# Designing a nanobody against the penicillinase repressor

The surface covered by this nanobody consists mainly of a pair of strands and their connecting loop on the penicillinase repressor from Bacillota. It offers hydrophobic side chains, exposed backbone and a positively charged arginine. All structures and binding effects described here come from computation, so experiments might tell a different story.

Target sequence, possibly a single domain of the protein: MKKYEVTNKELDVLKILWESQKSLTAKDIHTINPDLVLSTIQISLKKLIKKKLIEVKDIVYSGTVLTRSYVPLVSEEAFVIDQYAGLNISVLLSEFLGNSSSEKMSEELEELEEILRQKKRDLQ

Starting nanobody: QLQLVESGGGLVQAGGSLRLSCTASGSADLMGWFRQGPGKEREFVAVIDLDNGKTYYVDSVKGRFTISRDNAKNTLYLQMNSLKSEDTAVYYCAANGLEDNGYLYWGKGTRVTVSS

Predicted structure:
């Protein structure tokens, strides 16, 4: 059963937040994707807060405007894993590693080894 | 139209305390306090998010000022402790409306003077 359920508009907003290196206001989100109407963005942000997928990071003051900025609480990876119950991790890793460059593959393998080592310690 | 009425300003000695009040004629999403010192631009002081109760402060007032709200009276407070001469300013209550796109409604302001 999925832990996270969102509408298409909510997912559009989430994707913009995940791609950002900084917190974004509703107006920032509209600027990035003008096809999303500001009122729809604001409704989506309120619903995402209730679902605990995002949070208010800060209050932004700009001239005559006072608004909120937002950050995701759940990583894109955590969300994707939740959406696809029964994903075969071995097959996924094989596909990922087969598509990586030699330099990136070496870095990814070292990182994966450390993750596996840490997880093994935690399980006992 | 959201109307905001401030009160509680006055003259106080440095190190003293003062509590500002702001009564709103309607509902708001964000409410807070701004100030404008002599010869300075209006600056953010404190805001409360009325949906979740989270508060935000400018660094210079953290630990000294507390923003709070009495929902029954539809009144916003700013408790100002350990006042400094730098806190001398006209203090304005501000709020966005519930149907708003972030525009602020402003009160007329209340003057706070901190003497040494």
């Amino acid at each position: 059963m999925k832990k996270y359920e969102v509408t298409n508009k909510e997912l559009d907003v989430l994707k913009i937040l995940w791609e950002s290196q900084k917190s974004l206001t509703a107006k920032d989100i509209h600027t990035i994707n003008p096809d999303l109407v500001l009122s729809t963005i604001q409704i989506s942000l309120k619903k995402l807060i209730k679902k605990k997928l995002i949070e208010v990071k800060d209050i932004v003051y700009s001239g005559t405007v006072l608004t909120r900025s937002y950050v995701p609480l759940v990583s894109e990876e955590a969300f994707v894993i939740d959406q696809y119950a029964g994903l075969n991790i071995s097959v996924l890793l094989s596909e990922f590693l087969g598509n990586s460059s030699s330099e990136k593959m070496s870095e990814e393998l070292e990182e994966l080894e450390e993750i596996l080592r840490q997880k093994k310690r935690d399980l006992q | 139209q959201l109307q905001l009425v401030e009160s509680g300003g006055g003259l106080v000695q440095a190190g003293g305390s003062l509590r500002l009040s702001c009564t709103a004629s309607g509902s708001a999403d964000l409410m807070g306090w701004f100030r404008q010192g002599p010869g300075k631009e209006r600056e953010f002081v404190a805001v409360i998010d009325l949906d979740n109760g989270k508060t935000y402060y400018v660094d210079s007032v953290k630990g000294r000022f507390t923003i709070s709200r009495d929902n029954a009276k539809n009144t916003l407070y700013l408790q100002m402790n350990s006042l400094k001469s730098e806190d001398t300013a006209v203090y304005y209550c501000a709020a966005n409306g519930l149907e708003d796109n972030g525009y602020l409604y402003w009160g007329k302001g209340t003057r706070v003077t901190v003497s040494s």

Residues are numbered sequentially along each chain, without an antibody numbering scheme. At the start, binder D29, D49 and D51 form salt bridges with target R68. Binder L30 and V47 rest against target I59 and L66, and binder F34 and L104 meet target Y61. The backbones of binder G102 and L104 hydrogen-bond to those of target L66 and T64, respectively.

Every substitution is in the binder. Each mutant is made from the best design so far, called the incumbent, and compared with it.

## The CDR3 loop and the strand edge

What happens when K54→R in CDR2 is combined with N101→G in CDR3?

Prediction: The pair is expected to improve binding, and this mutant becomes the incumbent. Binder R54 hydrogen-bonds to the backbone of target V56, just as lysine did. Binder G101 keeps a faint contact with target Q42 and also brushes V65, while binder V47 loses its packing against target L66. Glycine may let the loop bend more easily, but the contacts offer no clear explanation, and neither substitution can be credited alone.

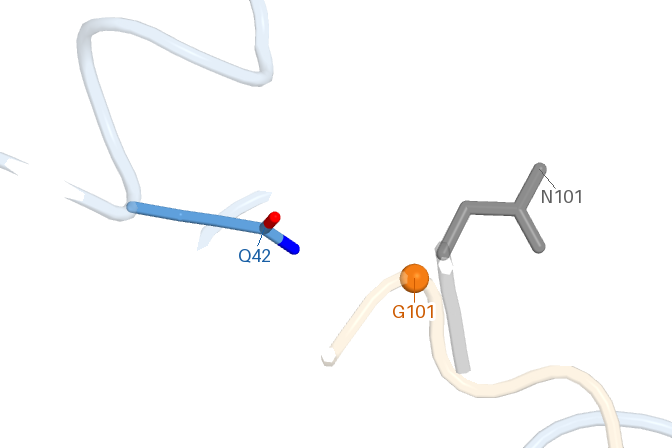
N101→G is shown near target Q42, with the old side chain in gray, the new residue in orange and the target in blue. These views use one predicted model apiece and draw its polar contacts as dashes; the discussion ignores those that don't recur across predictions.

How does the CDR3 loop respond to L98→E together with Y103→K?

Prediction: Modelled binding improves, and both substitutions are carried forward. Binder L98 had no lasting contact, whereas E98 hydrogen-bonds to target Q42, T67 and the backbone of R68, and also lies against T67. Binder K103 only grazes target T64 and V65. Elsewhere, binder F44 gains packing with target I59, binder V47 regains target L66, and binder R54 reaches the backbone of target K57. Glutamate can accept hydrogen bonds that leucine cannot, making it a plausible contributor, though this mutant does not isolate it.

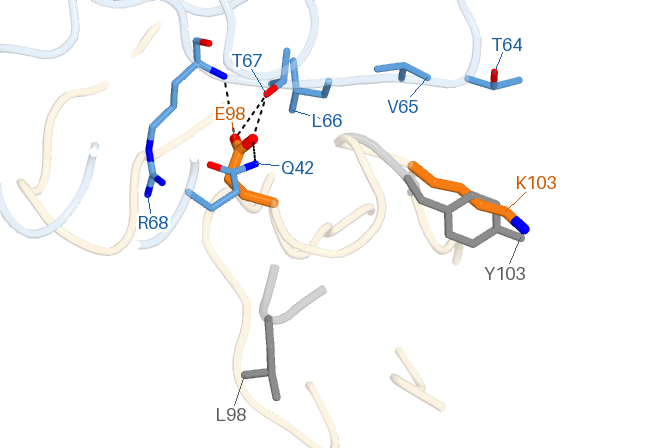
L98→E and Y103→K appear with target Q42 and T64 through R68, the old binder overlaid on the new pose.

What does L104→Q do beside the target's connecting loop?

Prediction: It is predicted to impair binding severely. Binder L104 nestled against target Y61, T64, V65 and L66 while pairing its backbone with that of T64. Glutamine hydrogen-bonds to the backbone of target T64 and L66 but gives up the packing. The pose shifts, and binder F34 leaves target Y61. Polar bonds appear to be poor compensation in this largely hydrophobic niche.

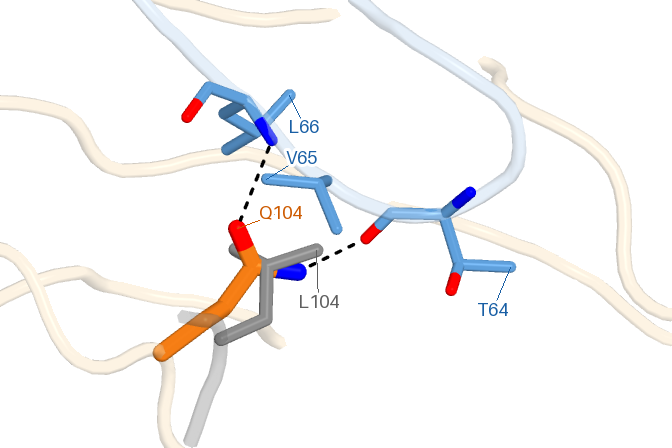
L104→Q is drawn with target T64, V65 and L66, the old binder overlaid on the new pose.

What follows from E98→L alone, with binder K103 still in place?

Prediction: This reversal is predicted to be harmful, so glutamate stays. Leucine holds none of the contacts with target Q42, T67 and R68, and a new salt bridge from binder D100 to target R68 does not make up the difference. The single substitution shows that E98 matters in its own right, probably through its hydrogen bonds.

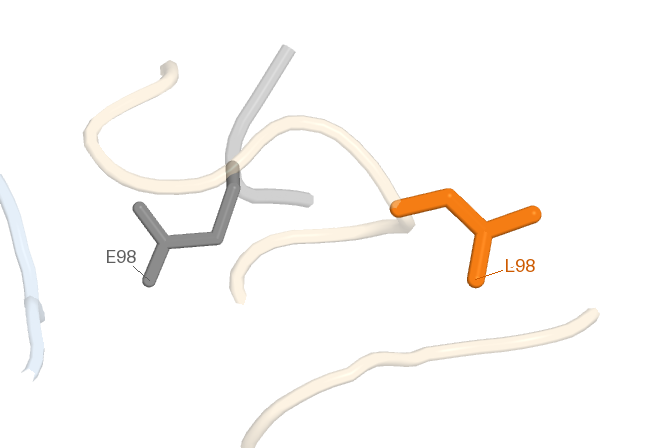
E98→L is shown with the old binder overlaid on the new pose and no target residue near enough to draw.

How do N96→T and G101→N, both in CDR3, fare together?

Prediction: They leave computed binding about the same, and the incumbent is retained. Binder position 96 trades a hydrogen bond to the backbone of target L66 for packing against that residue. Binder position 101 stays peripheral, brushing target Q42 and V65 instead of L38 and V65. Binder E98 loses its bonds to target Q42, and binder D29 its backbone bond to target R68, so these bonds may be dispensable or offset by the new packing.

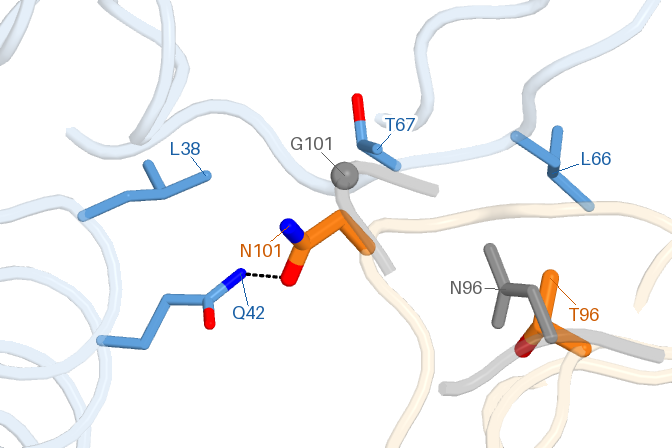
N96→T and G101→N are shown among target L38, Q42, L66 and T67.

What is the effect of pairing R54→T with E98→L?

Prediction: The combination is predicted to be very harmful. Binder T54 loses the hydrogen bonds that arginine made to the backbone of target V56 and K57, and binder L98 again makes no lasting contact. New packing between binder W106 and target Y61 does not rescue the mutant. Because the setback exceeds that of E98→L alone, threonine probably adds a cost, perhaps by being too short to reach the strand edge.

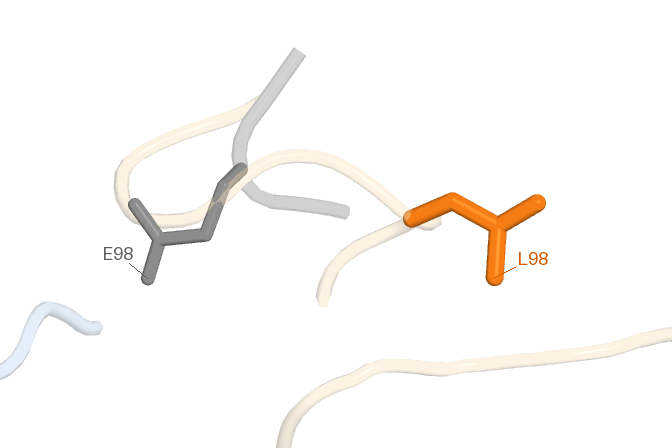
This mutant's E98→L substitution is shown with the old binder overlaid and no target residue within drawing range.

Where does E98→H leave the design?

Prediction: Histidine is expected to impair binding. It merely grazes target K46, and glutamate's bonds to target Q42, T67 and R68 disappear. Polarity alone therefore seems insufficient here, and the shape or charge of a carboxylate may be what suits these partners.

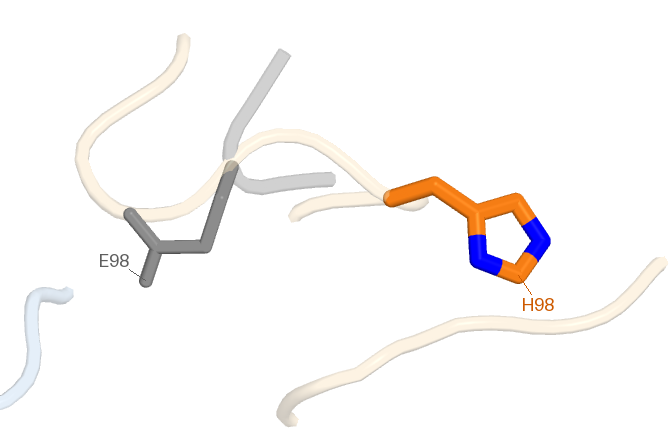
E98→H appears with the old binder superimposed on the new pose and no target residue close enough to include.

What comes of combining R54→E and E98→N?

Prediction: Modelled binding is greatly impaired. Neither new residue keeps a stable target contact, although binder D100 picks up hydrogen bonds to target T67 and the backbone of R68. A charged glutamate at binder position 54 cannot donate hydrogen bonds to backbone carbonyls, and asparagine at 98 is shorter than glutamate and neutral. Either could contribute to the loss.

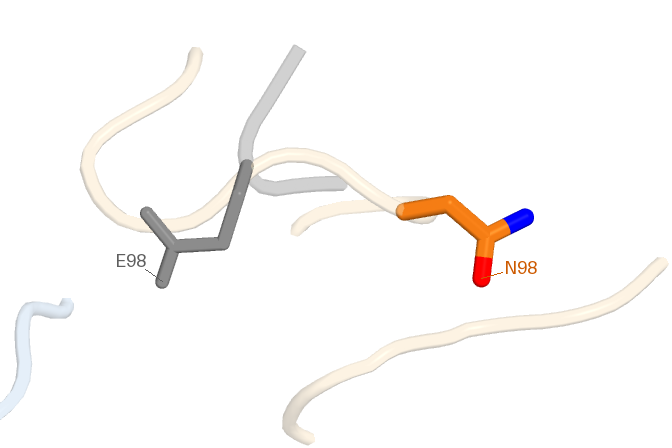
E98→N is shown with the old binder laid over the new pose and no target residue near enough to draw.

## Beside the target's connecting loop

How does the aromatic substitution L104→Y behave?

Prediction: It is predicted to be very harmful. Tyrosine still packs against target V65 and L66 and bonds to the L66 backbone, but it loses leucine's contacts with target Y61 and T64. The pose shifts, separating binder F34 from target Y61 and binder L30 from target L66, while binder E98 gains a salt bridge to target K46. Taken with the glutamine mutant, this suggests that the niche selects for size and shape as well as hydrophobicity.

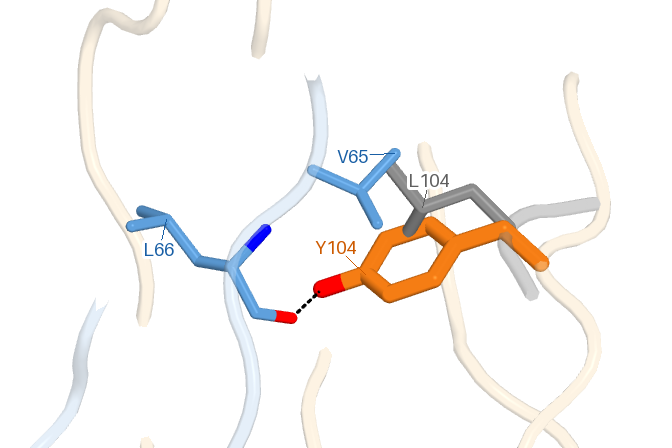
L104→Y is drawn beside target V65 and L66, with the old binder overlaid on the new pose.

What does the neighboring charge reversal K103→D do?

Prediction: Aspartate is expected to impair binding sharply. Both side chains only skim target T64 and V65, so direct contacts do not explain the result. Nearby, binder N96 loses its bond to the backbone of target L66, binder E98 loses its backbone bond to target Q42, and binder D100 engages target T67 and R68. Another negative charge may rearrange an already acidic CDR3.

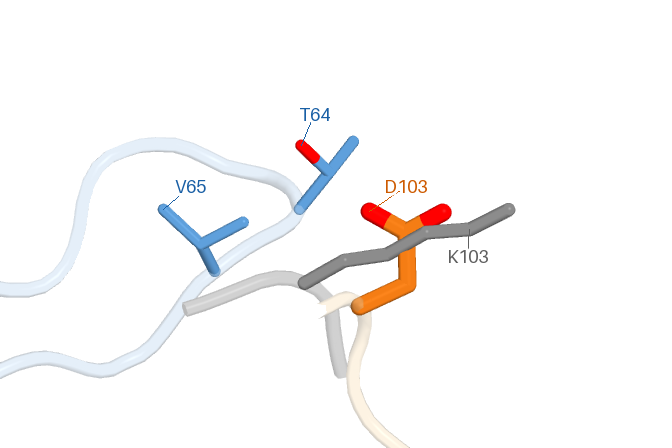
K103→D is shown next to target T64 and V65.

## The strand face and its surrounding binder loops

What happens with the conservative substitution R54→K?

Prediction: It is predicted to be harmless but no real gain, so the incumbent keeps arginine. Lysine retains the hydrogen bond to the backbone of target K57 and lets go of V56. Either long, positive hydrogen-bond donor seems adequate, which cautions against crediting arginine for the first mutant's improvement.

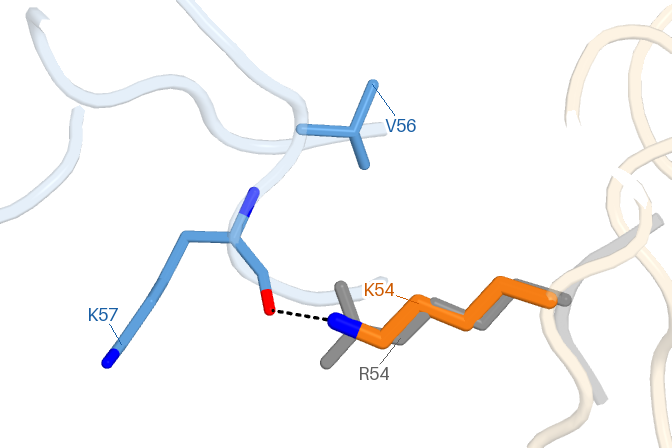
R54→K is shown alongside target V56 and K57.

How does V47→W fare against the hydrophobic face of the strands?

Prediction: Computed binding is strongly impaired. Tryptophan touches target I59 and L66 just as valine did, so the contact partners do not account for the loss. Its much larger ring system may fit with strain where valine sits comfortably.

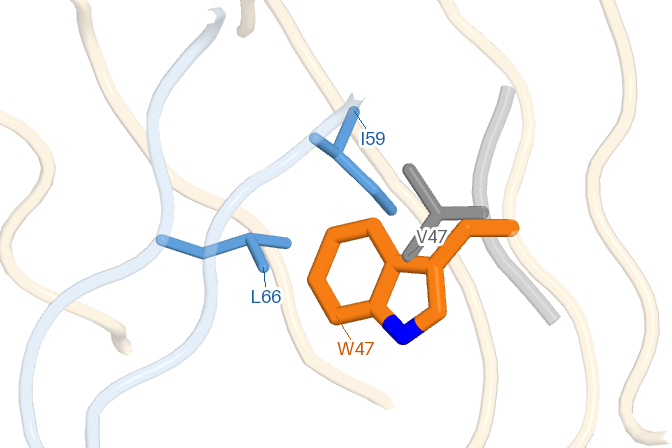
V47→W is drawn with target I59 and L66.

What is the effect of D49→Q, opposite target R68?

Prediction: This substitution is predicted to be very harmful. The salt bridge to target R68 becomes a hydrogen bond from a neutral side chain. Binder D29 also loses its backbone bond to that arginine, and binder L30 and F44 lose packing with target T67 and I59, respectively. New contacts from binder F34 and D100 do not compensate. The site probably favors aspartate's negative charge, its shorter length or both.

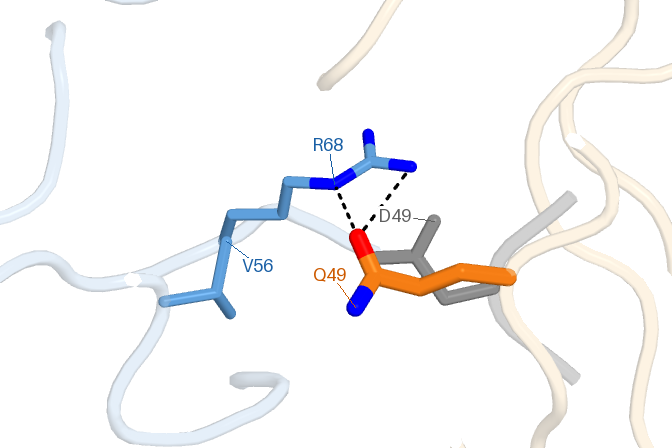
D49→Q appears with target V56 and R68.

What happens when G97→R adds a long side chain to CDR3?

Prediction: The substitution is predicted to be helpful, and this mutant becomes the incumbent. Neither glycine nor arginine makes a persistent target contact. Next door, binder E98 gains packing against target R68 and loses its side-chain hydrogen bond to target Q42. The contacts leave the gain largely unexplained, although arginine might restrict the loop's flexibility or balance its acidic residues.

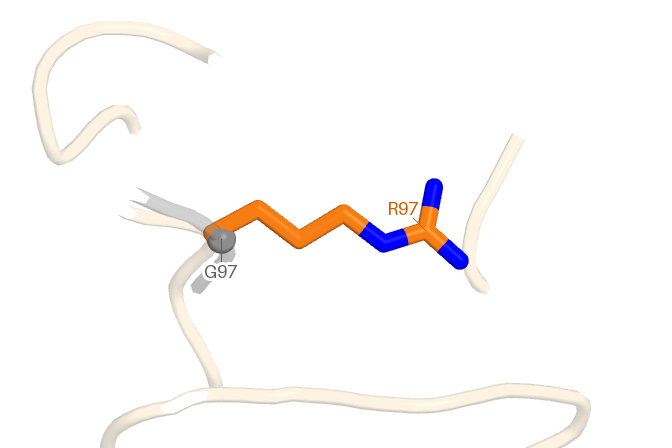
G97→R is shown with no target residue close enough to draw.

How does the design respond to V47→M with D49→L?

Prediction: The pair is expected to impair binding severely. Binder V47 had packed against target I59 and L66, and binder D49 had paired with target R68, but the mutant has no reliable modelled pose from which to read new contacts. Removing the charge and lengthening the hydrophobic side chain are both plausible causes, and their effects cannot be separated.

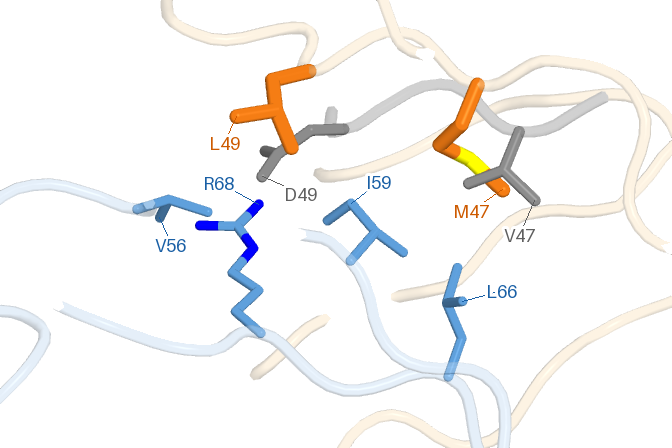
V47→M and D49→L are shown with target V56, I59, L66 and R68.

What do V47→Y and Y56→F do together?

Prediction: They are predicted to be very harmful. Binder Y47 keeps contact with target I59 but loses L66, and binder F56 no longer rests against target D58 and I59 as tyrosine did. Binder F44 also leaves target I59. Crowding at position 47 would agree with the tryptophan mutant, although the missing hydroxyl at 56 may matter too.

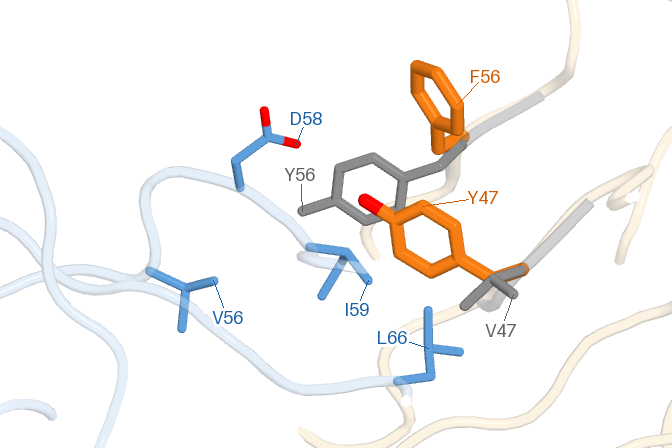
V47→Y and Y56→F appear among target V56, D58, I59 and L66.

What results from G101→N combined with L104→A in CDR3?

Prediction: Modelled binding is heavily impaired. Binder A104 preserves the backbone pairing with target T64 but loses leucine's packing against target Y61, T64, V65 and L66. Binder N101 settles against target L38, which glycine only brushed. Since G101→N was tolerated in an earlier pair, the shortened side chain at 104 is the likelier cause, though it is not isolated here.

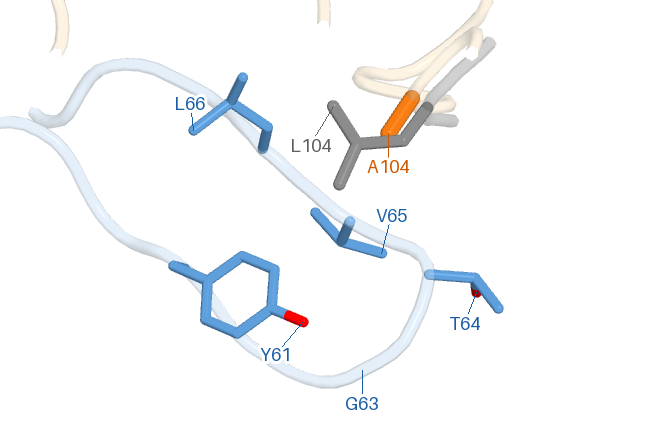
L104→A is drawn with target Y61, G63, T64, V65 and L66.

## The whole interface

The best design overall is the incumbent established by G97→R, which also carries K54→R, L98→E, N101→G and Y103→K. It is predicted to bind far better than the starting nanobody, and its interface is modelled with confidence.

Final nanobody: QLQLVESGGGLVQAGGSLRLSCTASGSADLMGWFRQGPGKEREFVAVIDLDNGRTYYVDSVKGRFTISRDNAKNTLYLQMNSLKSEDTAVYYCAANREEDGGKLYWGKGTRVTVSS

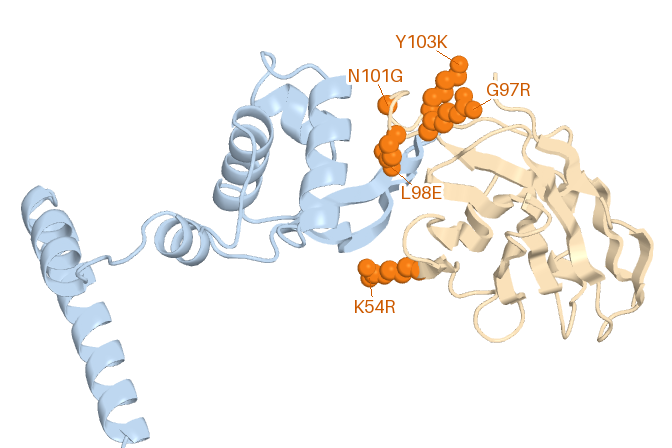
The whole final complex shows the target in pale blue, the binder in pale orange and the side chains that differ from the start as orange spheres.

The predictions favor a closely fitted hydrophobic center over target I59, Y61 and L66, supplied by binder L30, F34, F44, V47, Y56 and L104. Compact valine is preferred at 47 and leucine at 104, with the backbones of binder G102 and L104 paired to the target.

Around that center, they favor aspartate at binder position 49, which joins binder D29 and D51 around target R68. Binder position 98 does best with glutamate, reaching target T67 and the R68 backbone, and position 54 with arginine or lysine, reaching the strand edge. Binder R97 and K103 are also favored despite having little or no direct contact.

The predictions argue against bulk at binder position 47, loss of the acid at 49 or 98, a short or acidic residue at 54, aspartate at 103, and a polar, aromatic or very small replacement at 104.